# Shaping a nanobody against a PadR-family protein

The target is the transcription regulator PadR N-terminal domain-containing protein from the Parcubacteria group.

Target sequence: MNNDHTPLTPAVFHILLALSSEERHGYDIMKQVAKDSNNSVTMGPGTLYGSIKRMIDSGLITEVGTKLGENNKERIYYRLTAKGRKQLGAEINRYSAVVKMVKKSAPQFS

Starting nanobody, numbered sequentially along the chain: DVQLQESGGGLVQAGGSLRLSCAASGSILSFAIVGWWRQAPGKEREFVARIFLADTTSLADSVKGRFTISIDSAENTLALQMNRLKPEDTAVYYCFALDWDAYWGQGTQVTVSS

Predicted structure:
């Protein structure tokens, strides 16, 4: 049972979504978030890593470790936890229910 | 490119203290994360302490209460104060900085004798 009925912020939602398909390092997360949100959510390194820290503290994502890149630069990779996947799914279901409701009661908005 | 250089390592008796310092070629405050990792012989590199500049400081459980991480913005250095050192703290300590790319120093040896 989740204990948090607070809707996800756009940053948290899009970070979870970006990590739903694969493990990613921070820059890759930033790029995927911008792409998935059609540039309505963009983040610099400070904002991104601040969000990542709070999400780690909340148990939504975890560090997988460092991997050596093609330029001999190490990157820190992240993945969803089981809790993170569950909370992402719940948020998606919440939006799906709202869209279904609008189609029935206010179809001019659909 | 960003260059990081550690100093302050050495040999110390158990229970003693050392202060590591890391100088950066660019502004320390321009990074999203700065911190320290360490690697003991035969082990993988492990997290010690870091500062998320947009949030708060984080320390590994094994060093909480003994180590303190700080930035001296006037000197543009990152520091690690290590107190009550144990032989288990023996390792090469690496300065670390992250924006979109990760940057590592060359490392400084800390040896804690029993």
């Amino acid at each position: 049972m989740n204990n948090d009925h607070t809707p996800l912020t756009p940053a948290v939602f899009h970070i979870l979504l970006a990590l739903s398909s694969e493990e990613r390092h921070g820059y890759d997360i930033m790029k995927q978030v911008a792409k998935d949100s059609n540039n309505s959510v963009t983040m610099g390194p400070g904002t991104l890593y601040g969000s990542i820290k709070r999400m780690i503290d909340s148990g939504l994502i975890t560090e997988v470790g460092t991997k050596l890149g093609e330029n001999n630069k190490e990157r820190i990779y992240y993945r969803l936890t089981a809790k993170g996947r569950k909370q992402l799914g719940a948020e998606i279901n919440r939006y799906s229910a709202v869209v279904k409701m609008v189609k029935k009661s206010a179809p001019q908005f659909s | 490119d960003v260059q990081l250089q550690e100093s302050g390592g050495g040999l110390v008796q158990a229970g003693g203290s050392l202060r590591l310092s890391c100088a950066a070629s660019g502004s320390i405050l321009s990074f999203a994360i700065v911190g320290w990792w360490r690697q003991a012989p035969g082990k993988e590199r492990e997290f010690v302490a870091r500062i998320f500049l947009a949030d708060t400081t984080s320390l590994a459980d094994s060093v909480k209460g003994r180590f303190t991480i700080s930035i001296d913005s006037a000197e543009n250095t990152l520091a690690l104060q290590m107190n009550r050192l144990k032989p288990e703290d023996t390792a090469v300590y690496y300065c670390f900085a992250l924006d979109w790319d990760a940057y590592w120093g060359q490392g400084t040896q800390v040896t804690v004798s029993s």

Every structure and binding outcome here is a computed prediction, and nothing has been measured.

## The CDR loops and the target's helical face

What does D55E/T56I/D99N do to the starting design, our first template?

Result: The candidate is predicted to be harmless but no real help, so the template stays. In the binder's CDR2, Asp55 forms a salt bridge with target Arg54, while the longer Glu55 finds no lasting partner. Binder position 56 grazes target Lys53 as either threonine or isoleucine. In CDR3, Asn99 keeps the aspartate's contact with target Pro45 and adds a backbone hydrogen bond to target Tyr49. The loss and the gain may cancel.

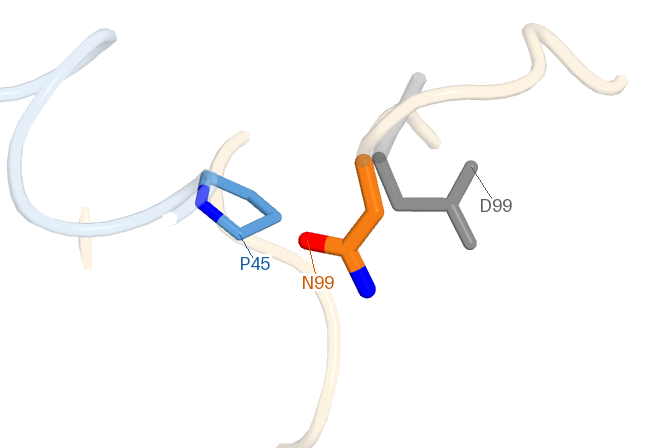
D99N beside target Pro45, with the old side chain in gray, the new one in orange and the target in blue. The close-ups each come from a single predicted structure, whose polar contacts are dashed; the text follows the consensus of the predictions, so the two can differ.

How does A32L/R50P/L98I, with a substitution in each CDR, fare?

Result: It is inferior by the score. In the template, binder Ala32 rests against target Pro45 and Tyr49, binder Leu98 meets the same tyrosine, and binder Arg50 pairs with target Glu63. The candidate cannot be placed reliably on the target. Proline removes a positive charge and can distort a strand, but any of the substitutions could contribute.

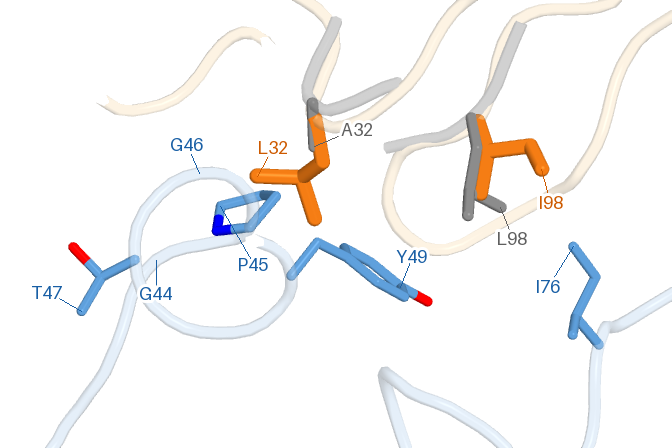
A32L and L98I overlaid on the template's pose, near target Gly44, Pro45, Gly46, Thr47, Tyr49 and Ile76.

What happens with T56P in CDR2?

Result: The substitution is predicted to improve binding, and this candidate becomes the template. The binder's Thr56 only brushes target Lys53, and Pro56 has no consistent contact in this structure. Binder Asp99 also loses touch with target Pro45, so the contacts do not explain the gain.

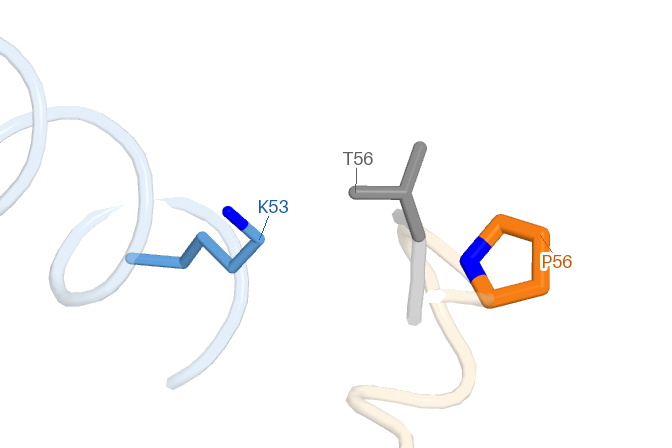
T56P next to target Lys53.

## CDR3 and the target's strands

Does A102L make a difference?

Result: The predicted effect is positive, and Leu102 joins Pro56 in the template. The binder's Ala102 hardly reaches target Glu74, whereas leucine lies against target Glu74, Arg75 and Ile76. It probably helps by covering the isoleucine and the nonpolar stems of the charged side chains. Elsewhere, binder Asp99 regains target Pro45, while binder Trp100 and Asp101 lose their packing against target Tyr49 and Lys73, respectively.

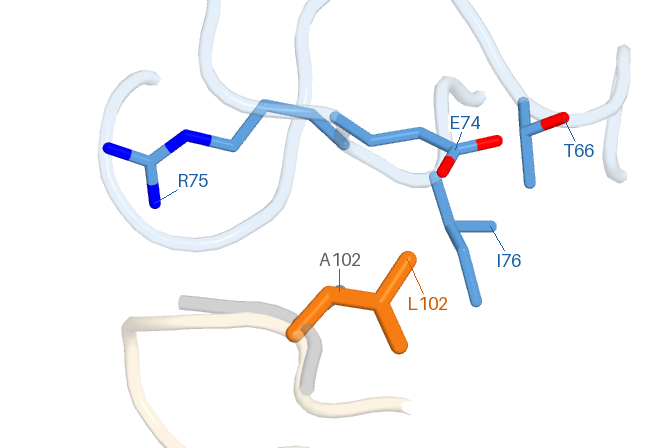
A102L among target Thr66, Glu74, Arg75 and Ile76.

## Around target Lys53 and Pro45

What about S58V in CDR2?

Result: This candidate is less likely to bind, by the model, and is set aside. The binder's Ser58 skims target Lys53, and valine makes fuller contact with it. Losing a hydroxyl beside a charged residue may cost more than the packing returns. Closer contact need not mean a better design.

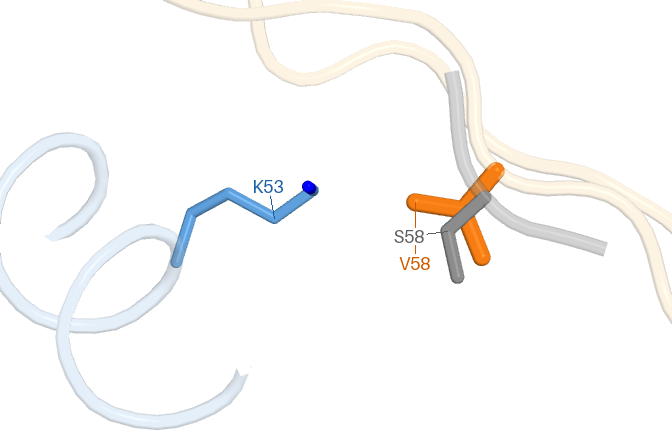
S58V beside target Lys53.

How does the interface respond to A32Y in CDR1?

Result: The substitution is predicted to impair binding severely. The binder's Tyr32 touches target Pro45 and Tyr49 as alanine does, but CDR3's contacts shift. Binder Asp99 loses target Pro45, and binder Trp100 trades target Gly44 for Tyr49. Binder Asp101 and Leu102 pick up target Lys73 and Thr66, respectively. The ring may be too bulky for this spot, pushing the nanobody into a poorer fit.

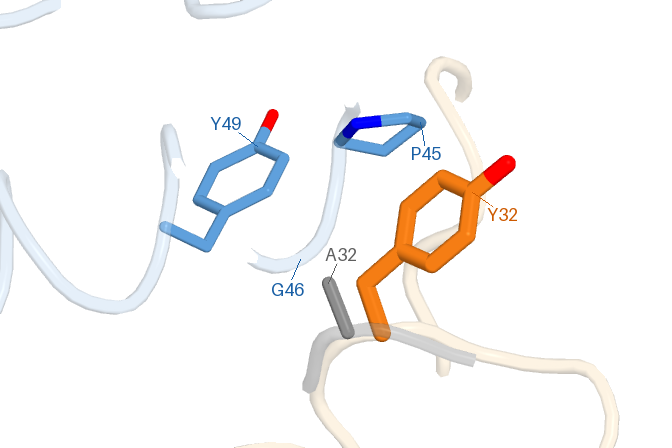
A32Y with target Pro45, Gly46 and Tyr49.

What comes of P56S/W100V/D101W?

Result: The candidate is far inferior by the score, and its placement on the target is uncertain. The template's Trp100 nestles among target Gly26, Tyr27, Met30, Gly44, Pro45 and Leu48, with a backbone hydrogen bond to target Arg75. Binder Asp101 forms a salt bridge with that arginine, while binder Pro56 lightly touches target Lys53. Valine is too small to fill a tryptophan's space and Trp101 has no charge, so the CDR3 changes are plausible causes, though neither is tested alone.

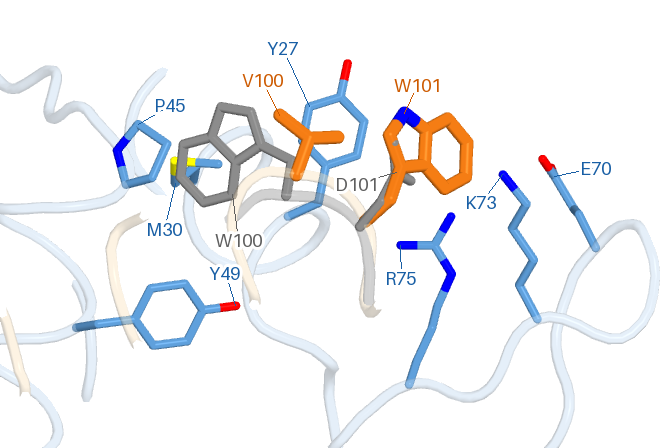
W100V and D101W with target Tyr27, Met30, Pro45, Tyr49, Glu70, Lys73 and Arg75.

How does D55A/D99Y/L102F compare with the template?

Result: The predicted effect is strongly negative, and no dependable binding arrangement emerges. Alanine removes the binder's Asp55, which lies against target Lys53 and pairs with target Arg54. Aromatic rings replace binder Asp99, beside target Pro45, and binder Leu102, along target Glu74 to Ile76. Lost charge, added bulk or both could be responsible.

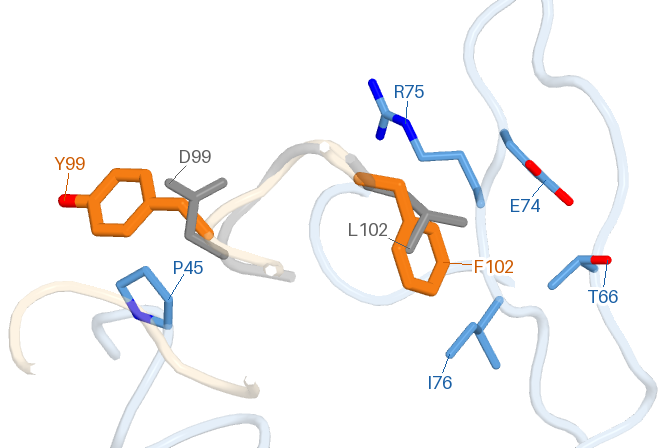
L102F and D99Y with target Pro45, Thr66, Glu74, Arg75 and Ile76.

## The CDR2 side of the interface

What does R50I do by itself?

Result: By the model, this candidate is much less likely to bind. Isoleucine cannot reproduce the salt bridge from binder Arg50 to target Glu63, and the nanobody no longer settles into a trustworthy position. Since nothing else changes, the arginine appears to be an anchor, probably through its reach and positive charge.

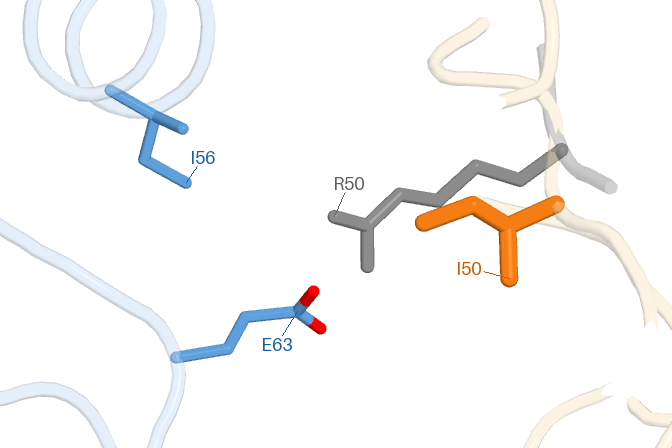
R50I near target Ile56 and Glu63.

And what of F52W/L53N/D99N?

Result: It is superior by the score, and all three substitutions enter the template. The binder's Trp52 keeps phenylalanine's contacts with target Tyr49 and Lys53, and its larger ring also reaches target Ile52. Binder Leu53 has no regular partner, but Asn53 sits against target Gly46 and hydrogen-bonds to its backbone, which glycine leaves accessible. Binder position 99 stays against target Pro45. The CDR2 changes offer the clearest explanation, although this candidate cannot divide the credit.

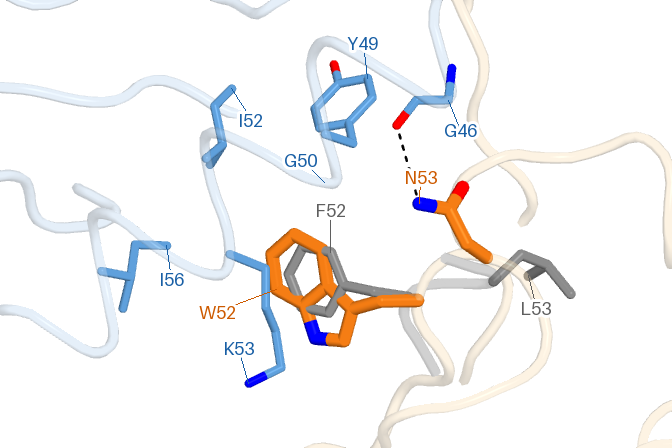
F52W and L53N with target Gly46, Tyr49, Gly50, Ile52, Lys53 and Ile56.

Where does P56I take the design?

Result: The substitution is predicted to be helpful and is carried forward. In the current template, Pro56 rests against target Lys53, while the binder's new Ile56 only grazes it. The contacts give no clear reason for the improvement.

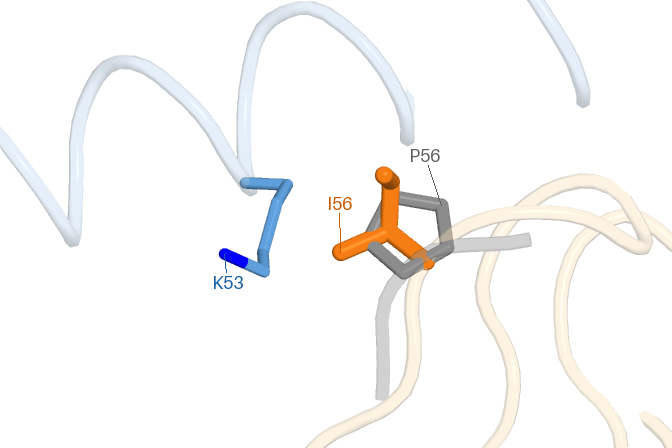
P56I beside target Lys53.

## From target Tyr49 across to Ile76

What is the effect of A32E/N99W/L102H?

Result: The combination is predicted to be very harmful. Binder Glu32 adds target Gly46 to alanine's contacts, and binder Trp99 stays against target Pro45. Binder His102 keeps leucine's packing with target Arg75 and Ile76, loses Glu74, and makes backbone-mediated hydrogen bonds with target Lys73 and Ile76. Framework Trp37 gains target Glu63, Gly65 and Ile76.

Against that, the binder loses the Arg45 salt bridge to target Glu74, the Trp52 contact with target Ile52 and the Asn53 hydrogen bond to target Gly46. The larger side chains may shift the interface away from its more valuable interactions.

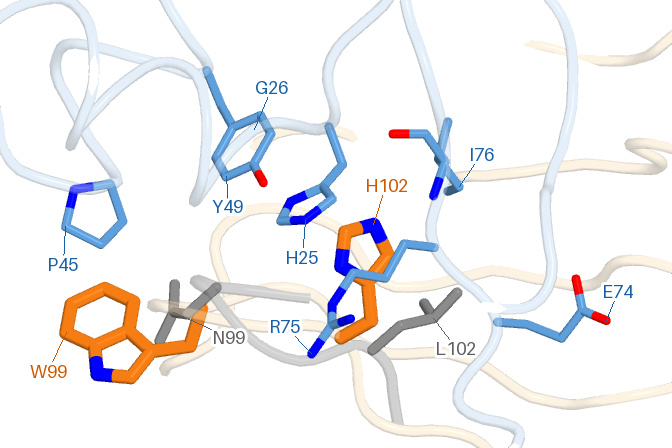
L102H and N99W with target His25, Gly26, Pro45, Tyr49, Glu74, Arg75 and Ile76.

How does W52F/I56S/L102A turn out?

Result: It is predicted to impair binding greatly, so the template stands. Binder Phe52 no longer reaches target Ile52, and binder Ala102 retains only a faint touch on target Glu74. Binder Ser56, like isoleucine, just brushes target Lys53. A new contact between binder Phe96 and target Ile76 apparently cannot offset the nonpolar packing lost on both helix and strand.

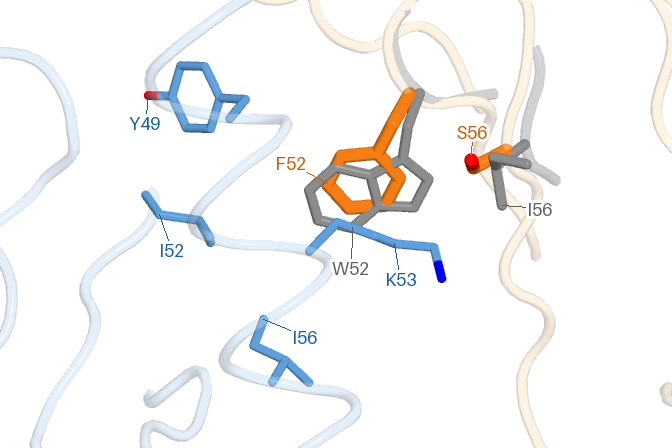
W52F and I56S with target Tyr49, Ile52, Lys53 and Ile56.

What follows from I33R in CDR1?

Result: The score rates this candidate far inferior. The binder's Ile33 leans on target Tyr49, whereas Arg33 forms a salt bridge with target Glu63 and a hydrogen bond with target Tyr78. Binder Ala32 loses target Pro45, and binder Trp52 loses target Tyr49, although binder Asn99 and Trp100 gain contact with that tyrosine and binder Ile56 with target Lys53. The polar links seem a poor trade for the original packing, perhaps because binder Arg50 already pairs with the same glutamate.

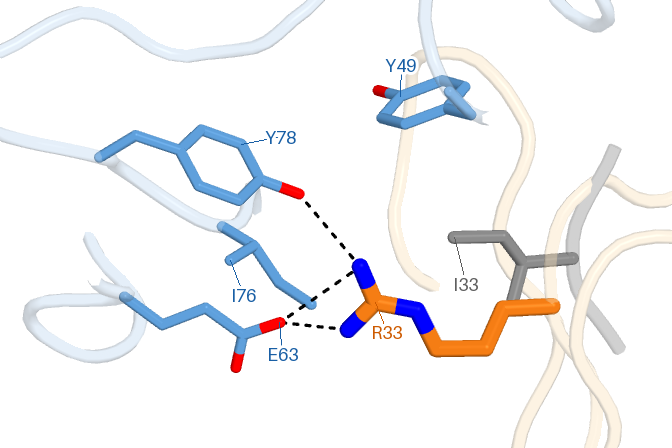
I33R among target Tyr49, Glu63, Ile76 and Tyr78.

What does W52F do alone?

Result: Its predicted effect is negative, and the template keeps Trp52. Phenylalanine holds on to target Tyr49 and Lys53 but misses target Ile52, while binder Asn99 gains a backbone hydrogen bond to target Tyr49. This isolates a benefit of tryptophan, probably its longer reach. The setback is smaller than with W52F/I56S/L102A, suggesting that the other substitutions there add a cost.

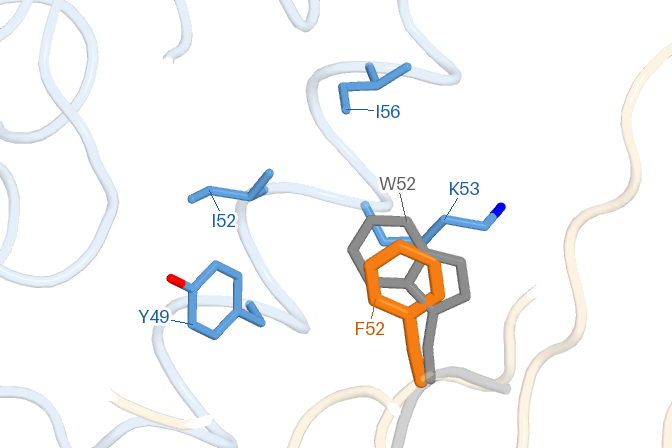
W52F facing target Tyr49, Ile52, Lys53 and Ile56.

How does R50Y/N99Q/L102F fare?

Result: The candidate is far less likely to bind, by the model, and has no convincing position on the target. Tyrosine lacks the charge with which binder Arg50 engages target Glu63, echoing R50I. The larger binder residues Gln99 and Phe102 may also disturb the template's contacts with target Pro45 and with target Glu74 to Ile76, but their shares cannot be separated.

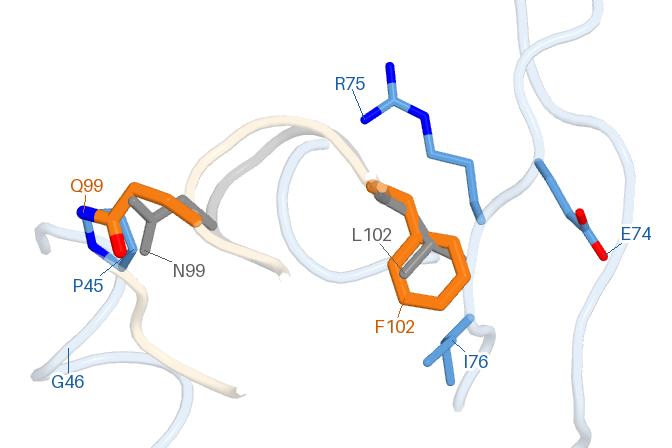
L102F and N99Q overlaid on the template's pose, near target Pro45, Gly46, Glu74, Arg75 and Ile76.

## The whole interface

The best design carries F52W/L53N/T56I/D99N/A102L. It is far superior to the start by the score, and its interface is predicted with confidence.

Final sequence: DVQLQESGGGLVQAGGSLRLSCAASGSILSFAIVGWWRQAPGKEREFVARIWNADITSLADSVKGRFTISIDSAENTLALQMNRLKPEDTAVYYCFALNWDLYWGQGTQVTVSS

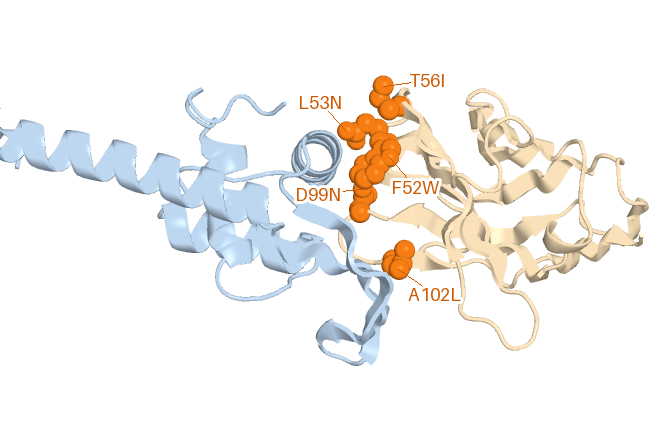
The final complex, with the target in pale blue, the binder in pale orange and the side chains that differ from the start as orange spheres.

On the target's helical face, the predictions favor closely fitted nonpolar packing around Pro45, Tyr49 and Ile52. The binder supplies a small Ala32, aliphatic Ile33 and Leu98, and a broad Trp52, while its Trp100 extends toward target Tyr27 and Met30. Compact polar side chains at binder positions 53 and 99 fit beside target Gly46 and Pro45. Binder positions 53, 98, 99 and 100 change only in combinations, so their individual preferences are less certain.

Along the target's strands, the predictions favor complementary charges, with leucine at binder position 102 covering target Glu74 to Ile76. The best-supported pair is binder Arg50 with target Glu63. In the final structure, binder Asp101 also pairs with target Lys73 and Arg75, framework Arg45 and Trp104 engage target Glu74, and framework Trp37 meets target Thr66. Isoleucine is preferred at binder position 56, for reasons the contacts do not reveal.

The predictions argue against removing the binder's Arg50, shrinking its Trp52 or Leu102, or replacing its Trp100 and Asp101 together. They also disfavor a bulky ring at binder position 32, arginine at 33 and valine at 58, even though each creates new contacts.